Student: The target is a bacterial ketosteroid isomerase, with this sequence: MRPMDQQTGIAENKQVVLDFYAAGERGDMDSCLALLADDVTWTNIGTTRFSGTYAGKQAVVEQLLGPLFGLLKEGIASTLESLVAEGDMVVALTRGRAETLDGRPYNNSYCQVMRIRNGQIAAVREYFDTALTNDVFGPG
The starting design is a 68-residue minibinder: MALTDEEQRQFIEDFLAEAEEVFADDSDSEEARKRRRSIWNRFFAAGQLLEPEEFRELFRRLMEIARR

Co-folded model of the target and the binder:
């Protein structure tokens, strides 16, 4: 692979992630979820109640997103701040804005390391402020 | 508060009927986008009301509605 071909592949990988966040911003969750591979793995660092590895799209939806969004008024609004990529890996720096059911802000900061495969997100490893998570939702 | 089997079926039926109506509006207006976001937020929250098998089936049905 020549350097320009690799750079073109990197651009395609970055576009997958850009499309993912753009769909989220529009509220187009079906497009967000379609960009996840069926066998996606999603790893949240630390020892919070949401920490661990969720294997498969069904597990992500059922075991992570459901329990988390069940504690929030309208999910998490993400702002993409920067994006870097190398090979099949894309790293997104984002900020979230959310509110718990009883009105408490939950505004975390995230570093999401994503592996892209066949135009889909095959793995997510998510780093965030676990102290904030425990403070807002209680420890795991 | 777990729902009975019949309560879960009624919840799912009512929810999908509303989703059908909301997603039938494919306009790009801010109000239409807001209604679609609301459906998804409420879907994720429904995981606390439904048995896992029922929640997985609701997810499958909602994806079918949203992507047609």
How does it sit on the target?

Tutor: Every structure and binding outcome here is computed, not measured. The binder uses its second and third helices. Its W40, F43, F44, F55, F59 and M63 cover a largely hydrophobic patch around the target's M29, L33, V61, L65 and F69. At the rim, binder R33 and R37 meet target R26 and G27, binder N41 touches target E74, and binder R56 forms a salt bridge with target E62. Binder A66 and R67 rest against target D30.

Student: What does the first trial, E30->D/W40->V/Q48->F, do to the binder?

Tutor: It weakens the modelled interaction. W40 spans target M29, D30 and L33, whereas valine reaches only M29. F48 lies against target G70 and L71, which the glutamine only grazes, and binder position 30 has no lasting contact either way. This trial cannot tell the three effects apart, and the starting design remains the template, the best so far, on which new mutations are made.

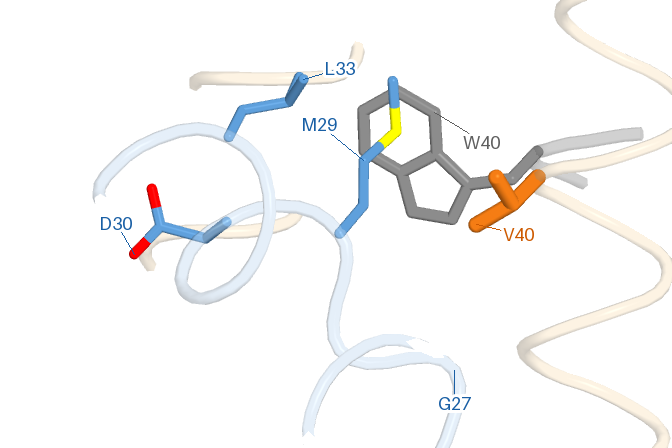
Binder W40->V beside target M29, D30 and L33, with the old side chain gray, the new one orange and target residues blue. Dashes in these pictures mark polar contacts in a single prediction; the text goes by what most predictions agree on, which may be fewer bonds.

Student: What about R37->W/F43->N/F44->R?

Tutor: That is a far poorer predicted binder, with no reliable placement on the target. In the template, R37 touches target G27, F43 touches target V61, and F44 nestles among target M29, L65, G66 and F69. Putting polar and charged groups on that greasy surface is probably costly, though the bulky tryptophan may contribute.

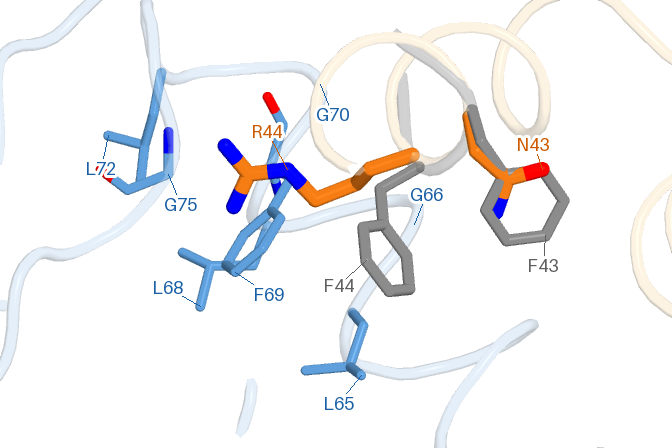
F43->N/F44->R overlaid on the template's pose, near target L65, G66 and F69.

Student: And W40->V alone?

Tutor: It is predicted to boost binding and becomes the template. Valine keeps target M29 while giving up target D30 and L33, and binder F59 and A66 lose target Q58 and D30, respectively. In exchange, binder R36 hydrogen-bonds to the backbone of target R26 and touches target G27, while binder R37 reaches target E25. The smaller side chain may let this part of the helix settle closer. The first trial's loss therefore seems to involve E30->D, Q48->F or both.

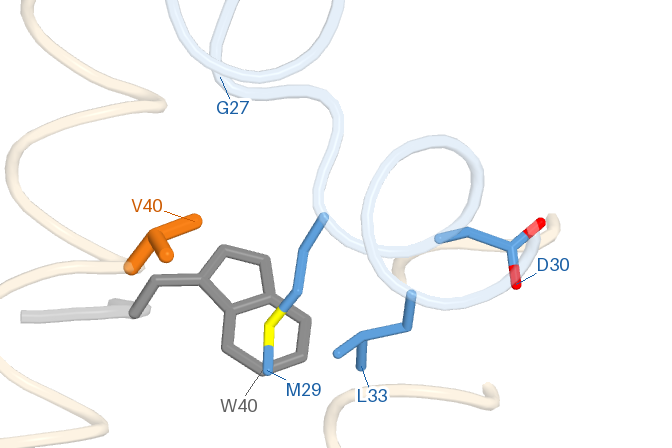
W40->V with target G27, M29, D30 and L33.

Student: How does N41->K/F43->L/A45->G fare?

Tutor: The modelled interaction gets much weaker, and the pose is uncertain. In this template, N41 fits against target F69, E74 and G75 and hydrogen-bonds to the E74 backbone, a job that may suit a short amide better than a long lysine. F43 covers target M29 and V61, and A45 touches target F69, so trimming either could also matter.

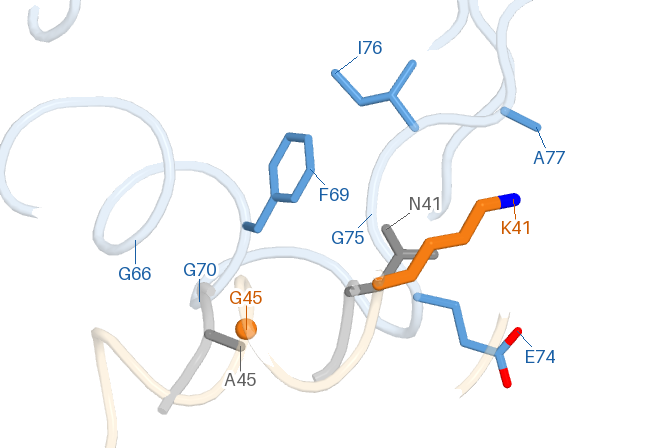
N41->K/A45->G near target F69, E74 and G75.

Student: What happens with N41->L/F44->W/M63->K?

Tutor: Predicted binding drops sharply, leaving no trustworthy complex. Leucine's side chain cannot reproduce N41's hydrogen bond to target E74. Tryptophan may crowd F44's site among target M29, V61, L65 and F69, and lysine brings a charge where M63 lies across target M29, D30 and L33. Any of these could be responsible.

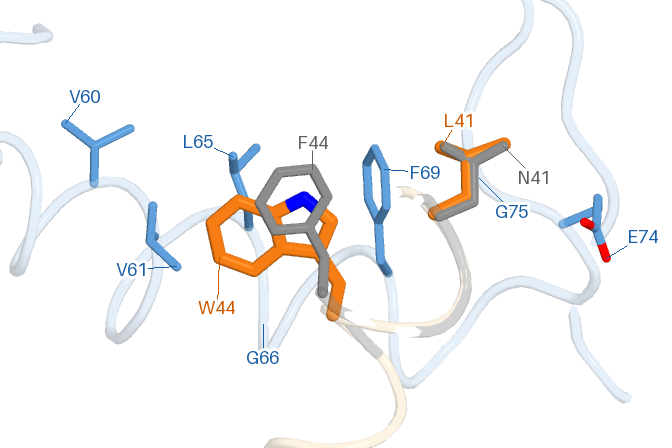
N41->L/F44->W overlaid on the template's pose, near target V61, L65, F69 and E74.

Student: And F44->D/L62->F?

Tutor: The pair is predicted to diminish binding greatly, and the binder's position is unresolved. Aspartate would put a carboxylate, which is costly to strip of water, against target M29, V61, L65 and F69. L62 touches target M29, where a phenyl ring might not fit.

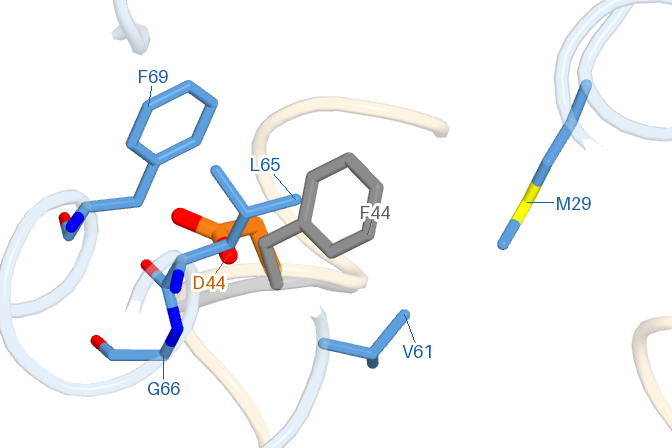
F44->D overlaid on the template's pose, among target M29, V61, L65 and F69.

Student: What comes of F43->Y/L62->V?

Tutor: It makes a poorer predicted binder. Tyrosine retains F43's contact with target M29 but loses target V61, and valine no longer holds that methionine as L62 does. Binder M63 also loses target L33, and binder R67 loses target D30, suggesting that these modest changes together loosen the third helix's fit.

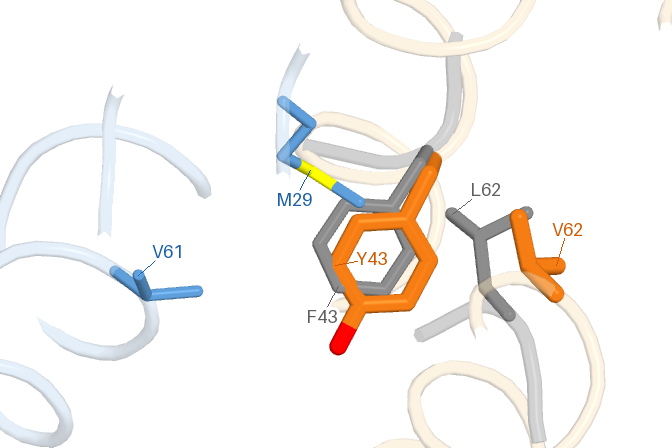
F43->Y/L62->V beside target M29 and V61.

Student: How about S38->A/A45->D/R56->G?

Tutor: The modelled interaction is far weaker, with no dependable pose. Alanine lacks the hydroxyl through which S38 bonds to target E74, and aspartate adds a charge where A45 meets target F69. Glycine removes R56's contact with target Q58 and salt bridge to target E62, and may destabilize the helix too. Their shares of the loss are unknown.

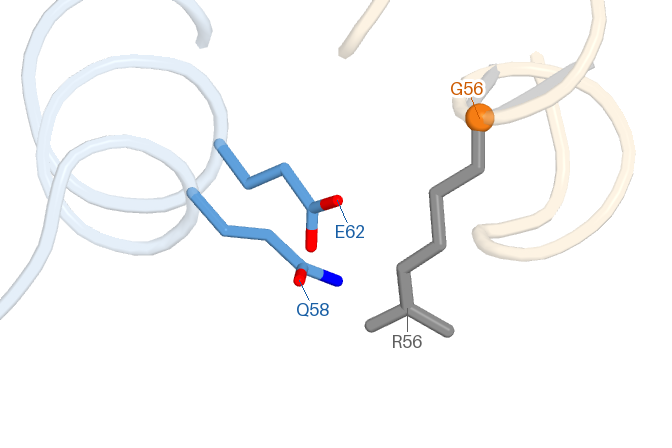
R56->G overlaid on the template's pose, near target Q58 and E62.

Student: What does F59->R do?

Tutor: It greatly diminishes predicted binding. F59 sits against target M29, L33 and V61, while arginine merely brushes target K57. As the only mutation, it points to a need for nonpolar packing here, which a charged guanidinium group supplies poorly.

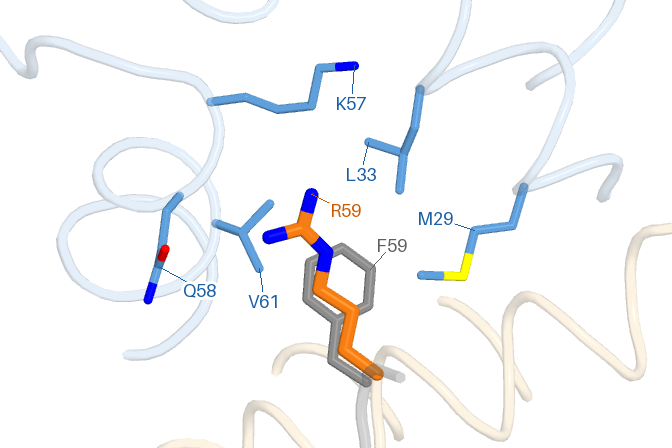
F59->R with target M29, L33, K57 and V61.

Student: And R56->K/F59->I?

Tutor: This is a much poorer predicted binder that cannot be placed with confidence. Lysine keeps the charge but may not match R56's geometry against target Q58 and E62. Isoleucine stays hydrophobic but may not span target M29, L33 and V61 as the ring does. Preserving chemical class is apparently not enough for this pair.

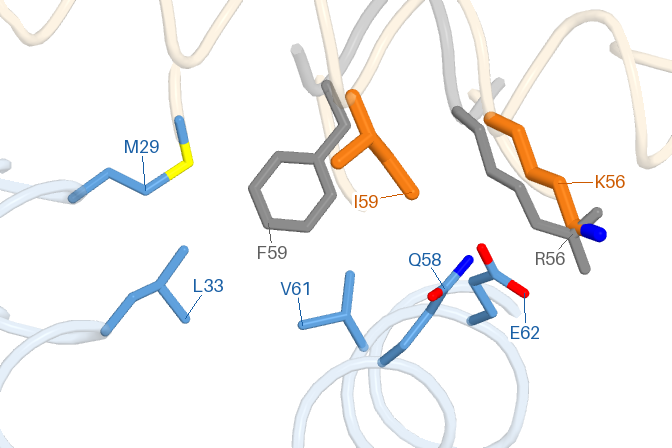
R56->K/F59->I near target M29, L33, Q58, V61 and E62.

Student: What is the effect of S38->R/N41->E/A66->G?

Tutor: The modelled interaction gets much weaker. R38 still touches target E74, and E41 still touches target F69 and G75, but the hydrogen bonds from both binder positions to E74 disappear. Binder A45 loses target F69, and glycine gives up A66's faint contact with target D30. The missing hydrogen bonds, and a new negative charge near the target's glutamate, are plausible causes.

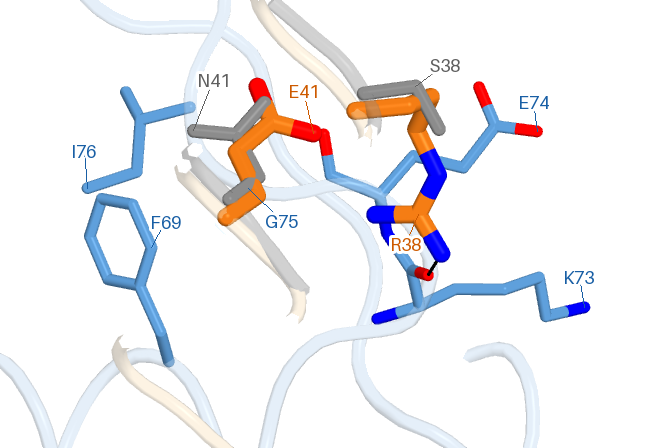
S38->R/N41->E beside target F69, E74 and G75.

Student: How does R37->Q turn out?

Tutor: Predicted binding falls steeply, and no clear pose emerges. In the template, R37 lies along target E25, hydrogen-bonds to its backbone and forms a salt bridge with its side chain. Glutamine can donate hydrogen bonds but is shorter and neutral, so arginine's reach and charge probably anchor this edge.

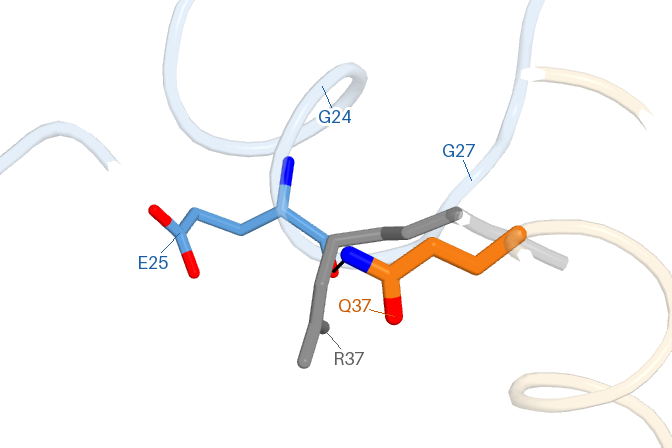
R37->Q near target G24, E25 and G27.

Student: What about F59->L?

Tutor: The modelled interaction weakens. Leucine keeps target M29 but loses the ring's contacts with target L33 and V61, and binder F43 slips off V61 as well. The penalty is milder than with arginine, which suggests that hydrophobicity helps here but size and shape also count.

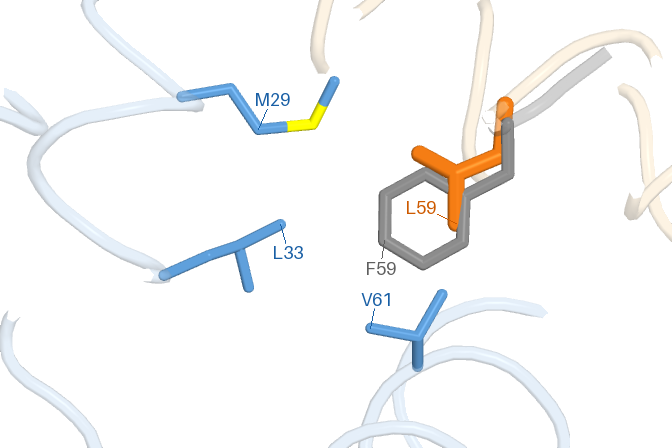
F59->L with target M29, L33 and V61.

Student: What happens with F44->Y/G47->V?

Tutor: It gives a better predicted binder, and both mutations enter the template. Tyrosine keeps target V61, L65 and F69 while losing target M29. Valine reaches target G66 and P67, where glycine has no stable contact. Binder Q48 trades target G66 for a hydrogen bond to the backbone of target G70, and binder A45 loses its packing against target F69. Valine plausibly fills empty space over the target's glycine, but neither mutation is tested alone.

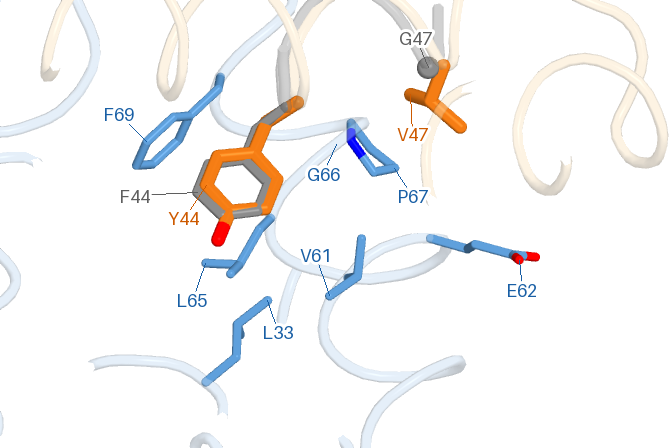
F44->Y/G47->V near target V61, L65, G66, P67 and F69.

Student: And V40->W/Y44->I/A45->G?

Tutor: The modelled interaction gets stronger, so all three are carried forward. The restored tryptophan touches target M29, as valine does, and adds a hydrogen bond to the backbone of target G27. Isoleucine holds target L65 and F69 but not V61, and position 45 still only skims the target. Binder R42 gains a salt bridge with target E74, binder V47 shifts from target P67 to E62, and binder F43 leaves target M29 and V61. Since valine is favored over tryptophan in the starting design, the preference at position 40 seems to depend on its neighbors.

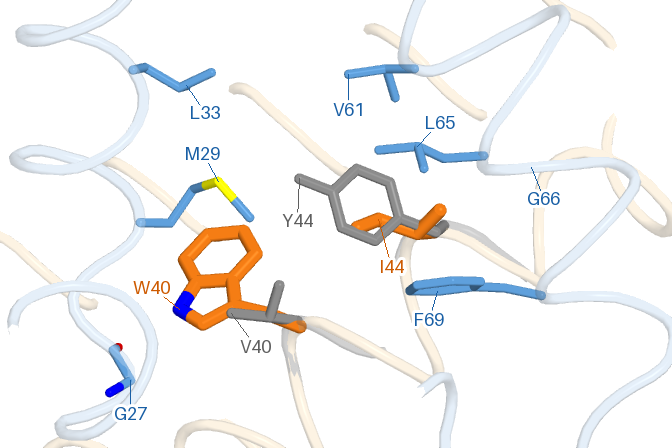
V40->W/Y44->I with target G27, M29, L65 and F69.

Student: What does R37->P/R56->K do?

Tutor: It is predicted to diminish binding severely, and the binding mode is unclear. Proline removes R37's salt bridge and hydrogen bond to target E25 and may kink the helix. Lysine might keep R56's bridge to target E62, but its effect cannot be separated out.

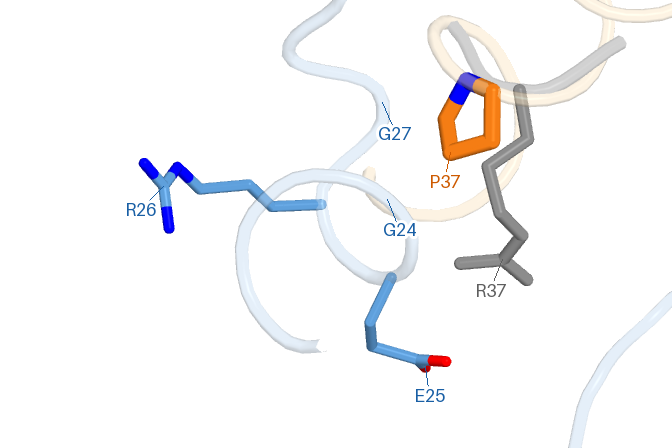
R37->P overlaid on the template's pose, near target E25, R26 and G27.

Student: How about R37->F/Q48->R/F55->L?

Tutor: The result is a far poorer predicted binder, without a credible pose. Phenylalanine cannot replace R37's polar bonds to target E25, a likely problem given the R37->Q trial. Disturbing Q48 against target P67, or F55 against target V61 and E62, may add to the loss.

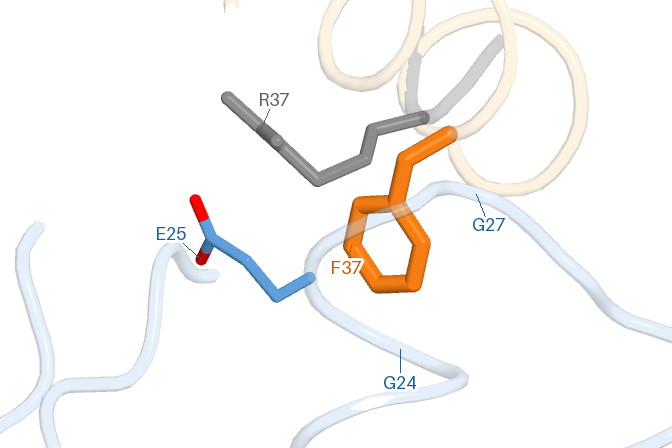
R37->F overlaid on the template's pose, near target G24, E25 and G27.

Student: And W40->L?

Tutor: The modelled interaction becomes much weaker. Leucine still touches target M29 but has no indole NH to bond with the backbone of target G27. Binder F43 and F59 gain contact with target M29, and binder Q48 with target G66, without making up the difference. In this template, tryptophan's hydrogen bond or broad shape seems to matter more than the added contacts.

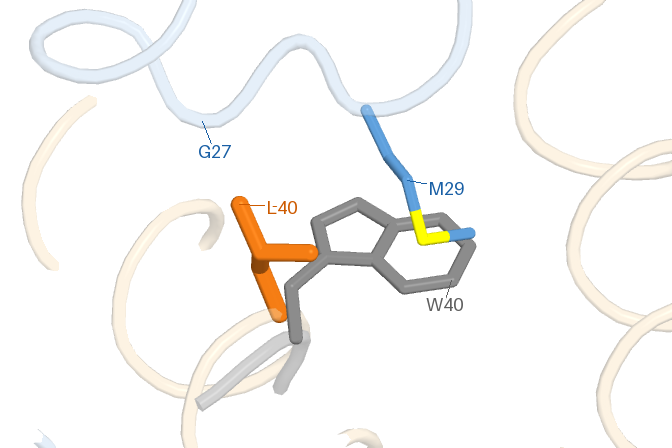
W40->L beside target G27 and M29.

Student: What comes of R37->Q/R56->Y?

Tutor: Predicted binding is greatly diminished, and the complex is poorly defined. Neither neutral replacement can form a salt bridge, as R37 does with target E25 and R56 with target E62. R37->Q alone is very costly in an earlier template, so this says little about tyrosine.

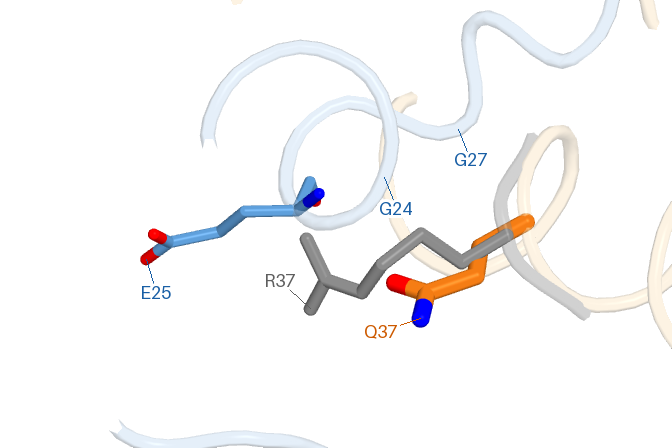
R37->Q with target G24, E25 and G27.

Student: Which design is best overall?

Tutor: The template produced by V40->W/Y44->I/A45->G, a far better predicted binder than the start, with a confidently modelled interface. Its net mutations are F44->I/A45->G/G47->V, and its sequence is: MALTDEEQRQFIEDFLAEAEEVFADDSDSEEARKRRRSIWNRFIGAVQLLEPEEFRELFRRLMEIARR

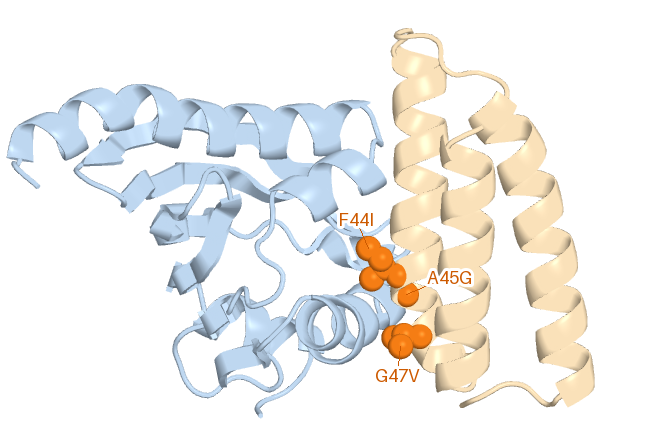
The whole final complex, with the target pale blue, the binder pale orange and side chains that differ from the start as orange spheres.

Student: So what does this target want from a binder?

Tutor: The predictions favor a fitted hydrophobic center with specific polar bonds around it. In the center, binder position 59 prefers phenylalanine to leucine or arginine, near target L33. Position 44 accommodates phenylalanine, tyrosine or isoleucine against target L65 and F69, and valine at 47 covers target G66, though the gains at these positions come only in combinations. Binder F55 and M63 extend the packing to target V61 and M29. Position 40 depends on context: in the final design, tryptophan, bonded to the backbone of target G27, is strongly favored over leucine.

At the rim, the clearest preference is for binder R37 against target E25. The favored design also holds target E74 with S38, N41 and R42, target E62 with R56, and target D30 with R67, although no trial isolates those residues. The predictions argue against neutralizing R37, shrinking F59 or putting charge into the hydrophobic patch and, less directly, against giving up the hydrogen bonds to the target's E74 loop.